The binder covered a mostly helical face of an acylphosphatase from the Terrabacteria group, with a rim of loop residues on either side. It was an antibody Fv, made of a VH and a VL chain. All structures and binding effects described here came from computation, and none was measured.

Target sequence: MRYKVRFEGIVQGVGFRYEVYQIATQLKLTGWVRNEMDGSVLCEVQGTNKKIEYLINHLYQVPRFQIDSVIKEEIPIKNESSFRMAN

Starting binder: VH: EVQLVESGAEVKKPGSSVKVSCMASGGNFNKLIISWVRQAPGQGLEWMGGIIPEVDVENYAQKFQGRVTITADASTSTVYMELSSLRSEDTAVYYCARVFEGGNSTGFTSPLDVWGQGTTVTVSS VL: QSALTQPASLSGSPGQSITISCSGSSSNIGGGFYVSWYQQHPGKAPKLIIYDDSKRPSGVSDRLSGSKSGTTASLTISGLQAEDEADYYCSSPDSDPLLVFGGGTKLTVL

Predicted structure:
């Protein structure tokens, strides 16, 4: 499965994008994450549903992040070999 | 609450393999994250790798990639670390440890709050 | 050579305070990561004493405190007691290995 995921809240300037990159890489997920001009963080993430849910649940557990909403939309799969930070 | 108990000491010859077990009790095994850390005699701590049993994912330090295999058996609440092609410099105490999830770090970069008692592996010719 | 640099040994007298330094780089401590500290008595497994730079797990004495500035973390032990005699390791996330440890500091209480 591949999802476009939008994180809203206190998610910029707190290391959120890098933490998404770190845990997604550890989980062997593919995709990318970037900061958006409106203060949100957008990512595309591909892997099993179980791993993607694990990623999102763990981000909620990080004390320095405040996630007010998560908007998840299924999108077509892509051929990628890694997870990266996009600008 | 959570306790980790490791298998007994091993004496091995160069070129062989060792498989150390780490039995967890007192918690939900499928929610644990376990790392393996070794300590050579008189030396410091060295992270080798770890496993997230819930999603069946392993990560290894590049230094050990290709020689270490970490597995989990939920039916026995046990994690295993197997190190192959042993050399004398692999002589160390091998610890399993639970990854702490109550802080700002996540996954294998988080600190280790519960440790096994350690397994001494001696590699001698 | 360890990715995190600690003094090899330190000593202090009962009742004094000591500070153990841990110097890293931009790939670890300086990258906005959170430092942890471990205490290890001879023949025992390490014990987590500080996480998130300065927080103590339940059951750890408030005589132990942690701080971080730039690429350097510090562990301060106040009111030194004989039981504080141990090896101390700092730790930080990094790229490879994902978790790095300092070389350790042997603390002697004289």
């Amino acid at each position: 499965m591949r999802y476009k995921v939008r994180f809203e809240g206190i998610v910029q300037g707190v290391g959120f994008r890098y933490e998404v990159y770190q845990i997604a890489t550890q989980l062997k997920l593919t995709g990318w994450v970037r900061n958006e001009m409106d203060g949100s963080v957008l990512c595309e993430v591909q892997g099993t549903n179980k791993k993607i849910e694990y990623l999102i649940n763990h981000l909620y557990q990080v004390p320095r992040f405040q996630i007010d909403s998560v908007i998840k939309e299924e999108i077509p799969i892509k051929n990628e070999s890694s997870f990266r930070m996009a600008n | 609450e959570v306790q980790l108990v490791e298998s007994g000491a091993e004496v091995k010859k160069p070129g062989s393999s060792v498989k150390v077990s780490c039995m967890a009790s007192g918690g939900n095994f499928n929610k644990l994250i376990i790392s393996w850390v070794r300590q050579a005699p008189g030396q410091g701590l060295e992270w080798m790798g770890g496993i997230i049993p819930e999603v069946d994912v392993e990560n290894y330090a590049q230094k050990f990639q290709g020689r270490v295999t970490i597995t989990a058996d939920a039916s026995t609440s046990t994690v295993y670390m197997e190190l192959s092609s042993l050399r004398s410099e692999d002589t160390a105490v091998y610890y399993c440890a639970r990854v702490f999830e109550g802080g700002n770090s996540t996954g294998f970069t988080s600190p280790l709050d519960v440790w096994g008692q350690g397994t001494t592996v001696t590699v001698s010719s | 050579q360890s990715a995190l640099t600690q003094p090899a040994s330190l000593s202090g007298s009962p009742g004094q305070s000591i500070t153990i330094s841990c110097s890293g780089s931009s790939s670890n401590i300086g990258g906005g990561f959170y430092v942890s500290w471990y205490q290890q008595h001879p023949g025992k497994a390490p014990k987590l004493i500080i996480y998130d730079d300065s927080k103590r797990p339940s059951g750890v004495s408030d005589r132990l405190s942690g701080s971080k500035s730039g690429t350097t973390a510090s562990l301060t032990i106040s009111g030194l007691q004989a039981e504080d005699e141990a090896d101390y390791y700092c730790s930080s996330p990094d790229s490879d290995p994902l978790l790095v440890f300092g070389g350790g500091t042997k603390l002697t209480v004289l």

Numbering ran sequentially along each chain, not by an antibody scheme. Binder residues carry a VH or VL label, and unlabelled residues belong to the target.

At the start, VH I52, E54, V55 and V57 of CDR-H2 lay against L27, K50, K51 and Y54. CDR-H3 reached E19, Q26, P63 and R64, while VL touched Y18, Q26 and R64.

## Trial 1: VH 58

Replacing E with D at VH position 58, in CDR-H2, left predicted binding about the same. The glutamate had only grazed K28, whereas the aspartate formed a salt bridge and a backbone hydrogen bond with it. Solvation may have offset the benefit of pairing charges at this loop. The starting design was kept.

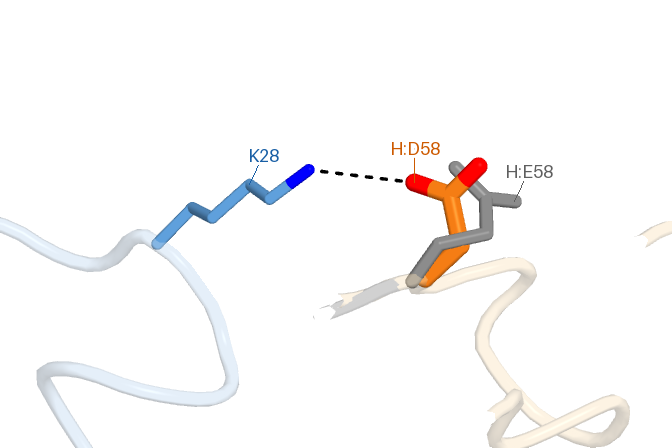
VH E58 to D beside target K28, with the old side chain gray, the new one orange and the target blue. Here and below, any dashes link polar atoms that lie close in one sampled model; the text goes by what most predictions agree on, which may be fewer bonds.

## Trial 2: VH 108

F to N at VH position 108, in CDR-H3, made no clear predicted difference and was not adopted. The ring's contact with Q26 disappeared, but the backbone hydrogen bond to Q26 survived, suggesting that the main chain mattered more here.

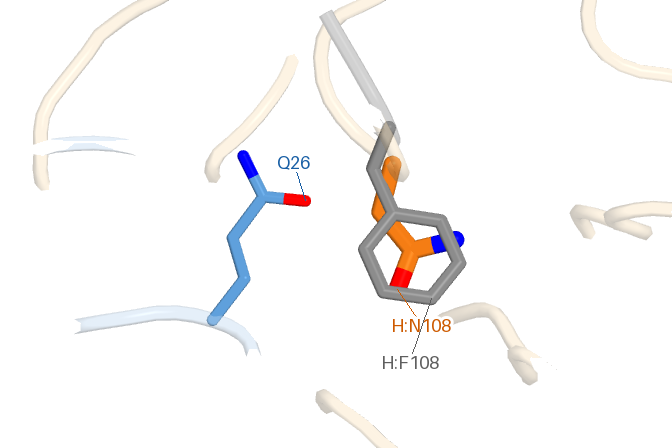
VH F108 to N beside target Q26.

## Trial 3: VH 57 and VL 33

V to P at VH position 57, with F to W at VL position 33 in CDR-L1, gave a large predicted loss, and both were dropped. The proline gave up the valine's contacts with L27 and K51. The tryptophan added Q22 to the existing Y18 contact, and VH T106 gained Q22 and I23, but VH N104 lost R64. Proline may have distorted CDR-H2, though neither replacement was isolated.

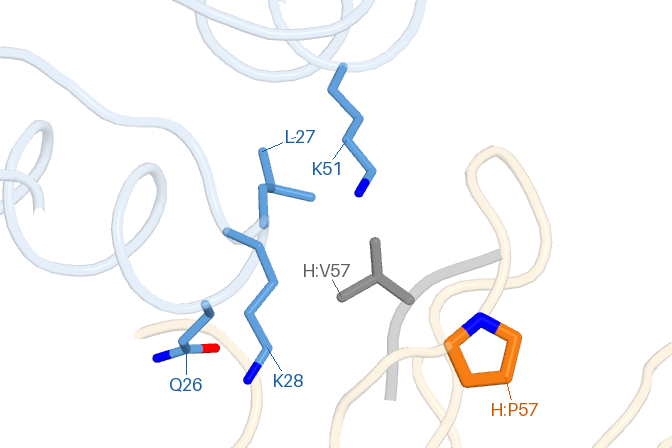
VH V57 to P, with target Q26, L27, K28 and K51.

## Trial 4: VH 55

With V to W at VH position 55, the design was predicted to bind much more weakly and was discarded. The valine had nestled among K50, K51 and Y54, but the tryptophan lay against E53, Y54 and N57. VH E54 lost its hold on K50 and Y54, and VH N104 lost a hydrogen bond to R64. The ring was probably too large for the valine's niche.

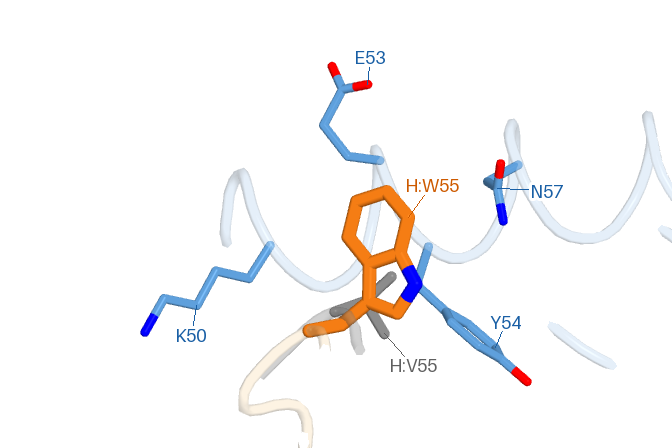
VH V55 to W, with the old binder laid onto the new pose and target K50, E53, Y54 and N57 drawn.

## Trial 5: VH 106

T to W at VH position 106, in CDR-H3, brought a predicted gain. The threonine's hydrogen bond to E19 gave way to tryptophan contacts with I23, Q26, L27, Y54 and H58, plus a backbone hydrogen bond to Q26. Covering this largely nonpolar patch apparently outweighed the loss of both that E19 bond and VH N104's contacts with R64. This became the best design so far.

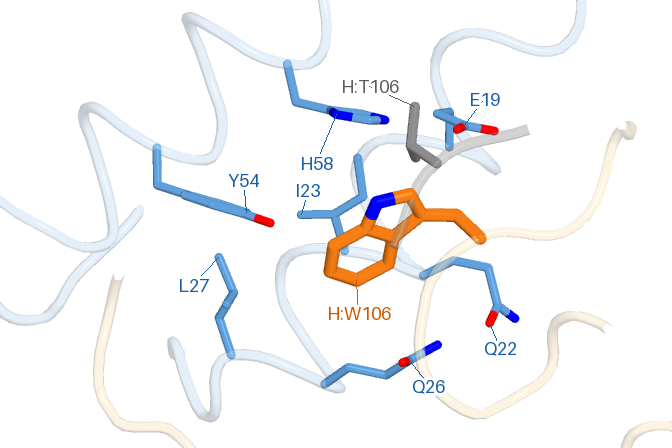
VH T106 to W among target E19, Q22, I23, Q26, L27, Y54 and H58.

## Trial 6: VH 54

Predicted binding held level after E to L at VH position 54, so the glutamate stayed. The leucine preserved the backbone hydrogen bond to K50 and the contact with Y54, and also leaned on K50. The negative charge therefore seemed dispensable.

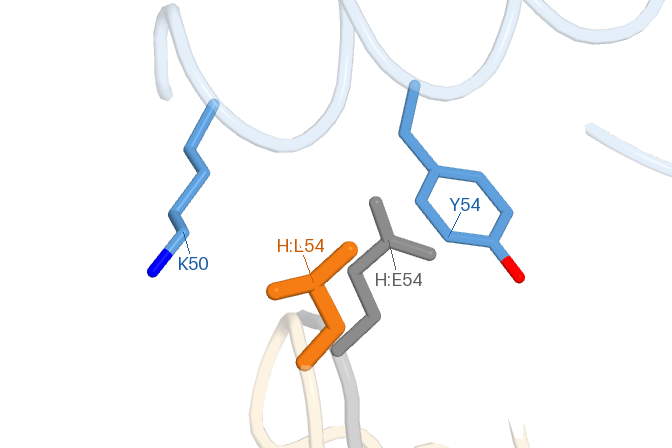
VH E54 to L beside target K50 and Y54.

## Trial 7: VH 54 and 55

Combining E to I at VH position 54 with V to E at VH position 55 produced a large predicted loss, and neither was kept. The isoleucine retained the backbone bond to K50 but left Y54, as did VH I52. The new glutamate touched L27 and Y54 instead of pairing with K50 or K51, which the valine had contacted. A charge may have suited this niche poorly, but the isoleucine could also have contributed.

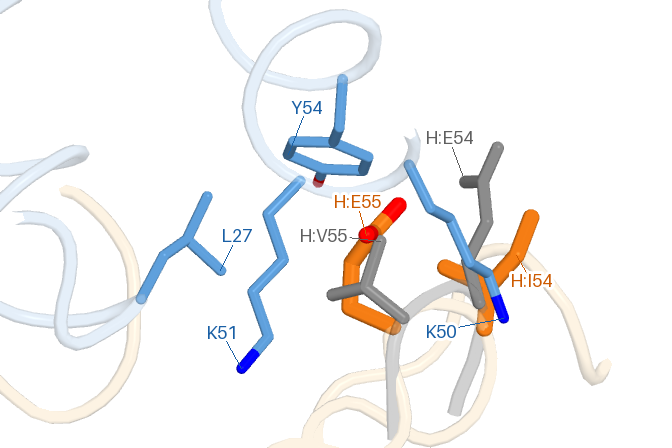
VH E54 to I and V55 to E, with target L27, K50, K51 and Y54.

## Trial 8: VH 57 and VL 33

V to P at VH position 57, this time with F to K at VL position 33, was predicted to bind more weakly and was set aside. The proline held L27 but lost K51. The lysine, like the phenylalanine in this background, only skimmed Y18, while VH W106 gained contact with Q22. Both proline designs lost K51, which cast suspicion on the proline without isolating it.

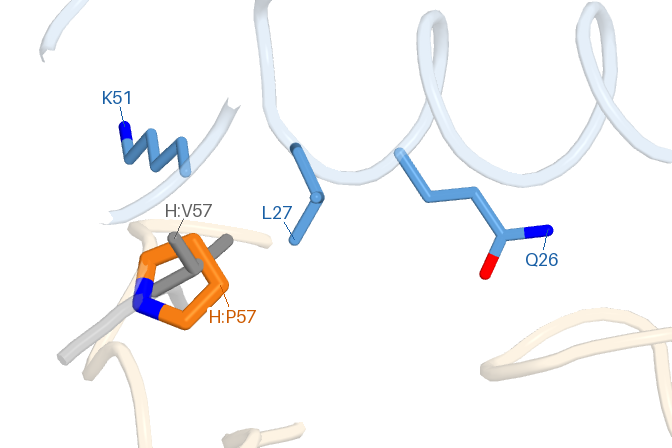
VH V57 to P, with target Q26, L27 and K51.

## Trial 9: VH 57 and 106

A large predicted loss followed V to D at VH position 57 with W to H at VH position 106, and the pair was rejected. The aspartate kept the valine's contacts and added salt bridges to K28 and K51. The histidine hydrogen-bonded to E19 and touched H58 and V62, abandoning I23, Q26, L27 and Y54. The new polar contacts apparently could not compensate for uncovering that patch, although the aspartate may have carried its own cost.

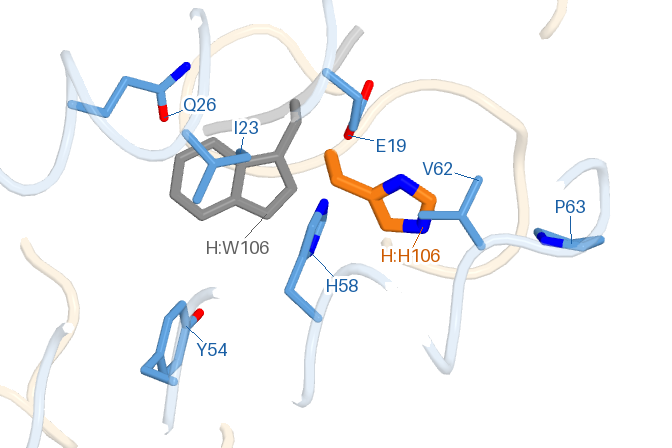
VH W106 to H, with target E19, I23, Q26, Y54, H58, V62 and P63.

## Trial 10: VH 33 and 108

I to K at VH position 33, in CDR-H1, and F to L at VH position 108 together had little predicted effect and were not carried forward. The lysine stayed at the fringe of Y54, as the isoleucine had. The leucine kept the backbone bond to Q26 without the ring's contact. VH I52 slipped off Y54 and VH V55 off K50, at no evident net cost.

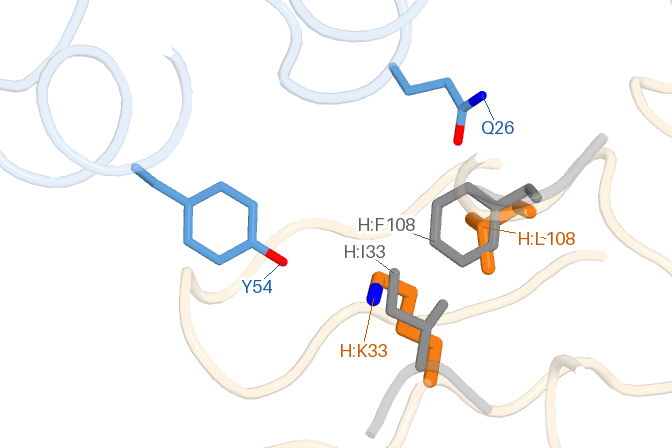
VH I33 to K and F108 to L, with target Q26 and Y54.

## Trial 11: VH 105 and 107

After S to G at VH position 105 and G to L at VH position 107, the design was predicted to bind more tightly. Neither residue at VH 105 made lasting target contact. At VH 107, where glycine had only brushed Q26, leucine covered I23, Q26, L27 and Y54. VH W106 shifted from Q26 and Y54 toward Y18 and E19, hydrogen-bonding to the latter, and VH E54 lost its bond to K50.

The leucine plausibly supplied a good nonpolar fit, while the new glycine may have helped the loop bend. Both entered the best design so far.

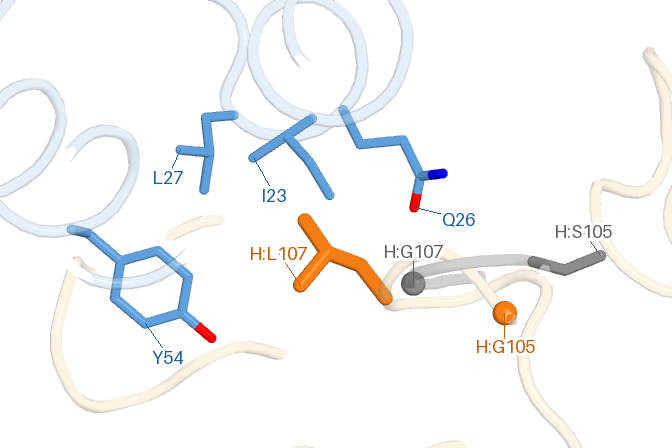
VH S105 to G and G107 to L, with target I23, Q26, L27 and Y54.

## Trial 12: VH 107 and VL 33

L to Y at VH position 107, paired with F to D at VL position 33, gave a predicted loss and was not retained. The tyrosine reached H58 with a hydrogen bond but gave up L27. VH W106 lost I23, while VH E54 regained K50. The aspartate, like the phenylalanine, hardly met Y18. The larger ring may have crowded the patch, though the aspartate's share was unknown.

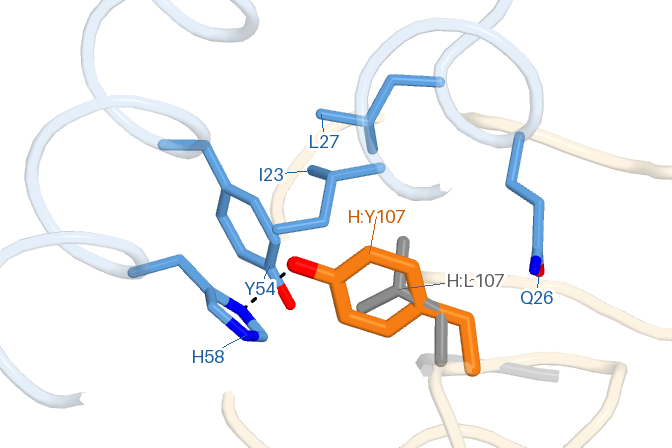
VH L107 to Y among target I23, Q26, L27, Y54 and H58.

## Trial 13: VH 109

T to N at VH position 109, in CDR-H3, was predicted to bind about as well, and the threonine remained. A marginal contact with Q26 became a hydrogen bond, which perhaps merely replaced one with water.

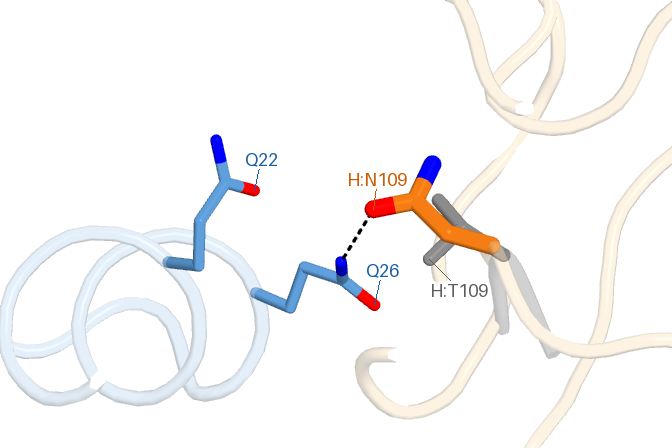
VH T109 to N near target Q22 and Q26.

## Trial 14: VH 52 and VL 33

The design with I to P at VH position 52 and F to K at VL position 33 was predicted to bind far more weakly and was abandoned. The proline scarcely reached Y54, on which the isoleucine had rested. VL 33 remained peripheral to Y18, but VH W106 lost Y18 and E19. Either replacement could have unsettled the neighbouring loops.

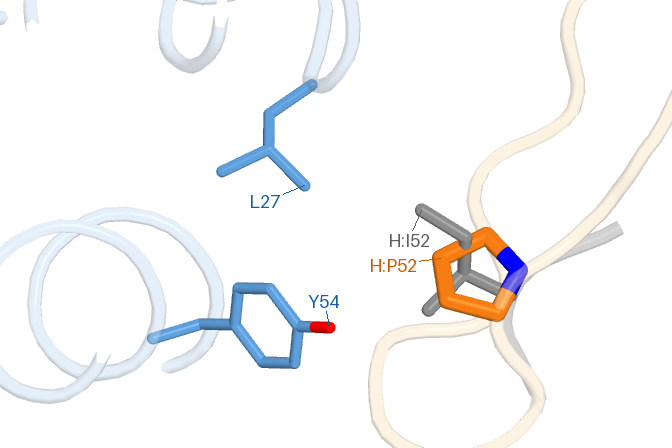
VH I52 to P, with target L27 and Y54.

## Trial 15: VH 33

On its own, I to G at VH position 33 caused a large predicted loss, so the isoleucine stayed. Only a faint contact with Y54 vanished directly. However, VH I52 lost Y54, VH V55 and V57 moved from K51 toward L27 and K28, and VH T109 gained a hydrogen bond to Q26. The side chain probably braced CDR-H2, a role that the long lysine of trial 10 may have partly filled.

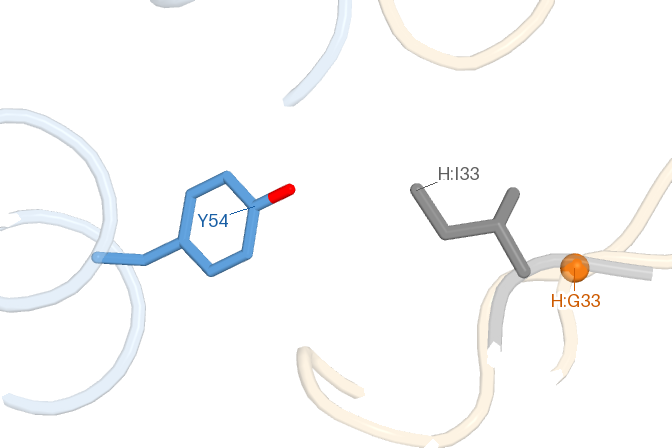
VH I33 to G beside target Y54.

## Trial 16: VH 106 and 108

W to V at VH position 106 with F to L at VH position 108 yielded a predicted gain and became the best design so far. The valine relinquished Y18 and E19 but kept Q22 and I23, and both positions retained their backbone bonds to Q26. VH E54 recovered its bond to K50, while VH L107 lost L27. The contacts did not readily explain the gain. With VH L107 filling the patch, smaller neighbours may have eased crowding.

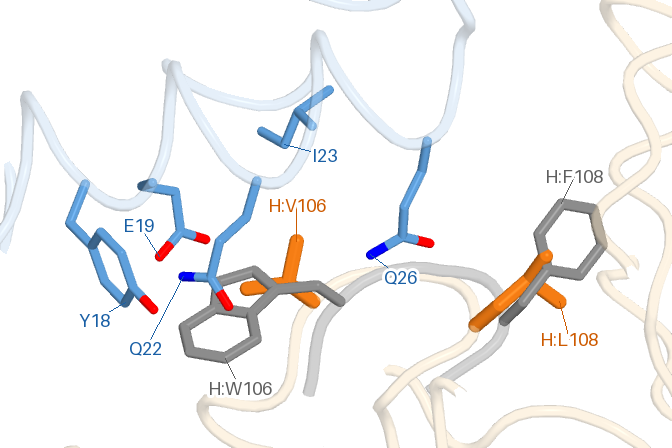
VH W106 to V and F108 to L, with target Y18, E19, Q22, I23 and Q26.

## Trial 17: VH 107 and VL 33

L to T at VH position 107 and F to L at VL position 33 led to a large predicted loss, and both were dropped. Of the VH leucine's contacts with I23, Q26, Y54 and H58, the threonine kept only I23. VH V106 also lost Q22, I23 and its backbone bond to Q26. Since VL 33 still touched Y18, the short, polar threonine was the likelier cause.

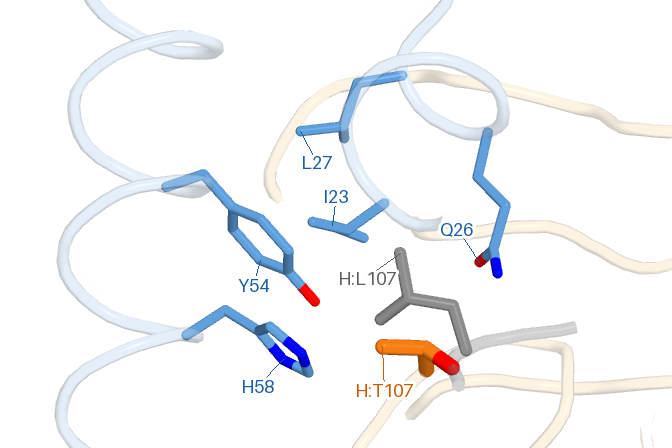
VH L107 to T among target I23, Q26, L27, Y54 and H58.

## The final design

The best design overall came from trial 16. It differed from the start by VH G105, V106, L107 and L108, and was predicted to bind much more tightly, with a confidently modelled interface.

Final binder: VH: EVQLVESGAEVKKPGSSVKVSCMASGGNFNKLIISWVRQAPGQGLEWMGGIIPEVDVENYAQKFQGRVTITADASTSTVYMELSSLRSEDTAVYYCARVFEGGNGVLLTSPLDVWGQGTTVTVSS VL: QSALTQPASLSGSPGQSITISCSGSSSNIGGGFYVSWYQQHPGKAPKLIIYDDSKRPSGVSDRLSGSKSGTTASLTISGLQAEDEADYYCSSPDSDPLLVFGGGTKLTVL

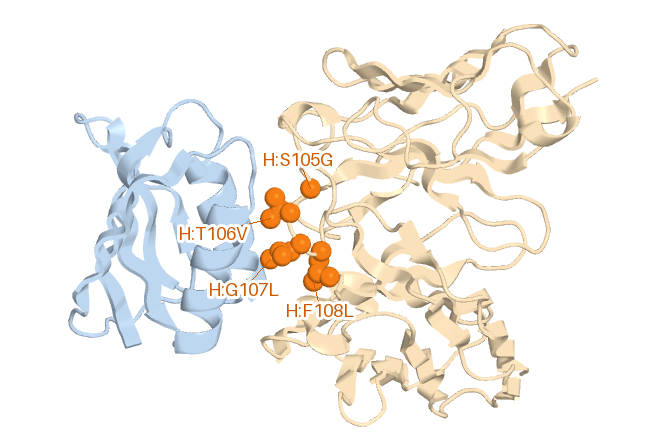
The whole final complex, with the target pale blue, the binder pale orange and side chains that differ from the start as orange spheres.

## What the target wanted

The predictions favored nonpolar cover for the patch around I23, Q26, Y54 and H58. Tryptophan at VH 106 could supply it, but the best arrangement placed leucine at VH 107 and valine at VH 106, alongside glycine at VH 105. Q26 took backbone hydrogen bonds from VH 106 and 108, the latter tolerating several side chains.

Around L27, K50, K51 and Y54, the predictions favored keeping the compact aliphatic VH I52, V55 and V57, apparently braced by a substantial side chain at VH 33. Extra salt bridges and hydrogen bonds at the rim offered no clear predicted benefit.

The replacements most clearly to avoid were tryptophan at VH 55 and glycine at VH 33. Proline at VH 52 or 57, acids at VH 55 or 57, histidine at VH 106, and tyrosine or threonine at VH 107 also accompanied predicted losses, though only in pairs. The same held for every replacement of VL F33.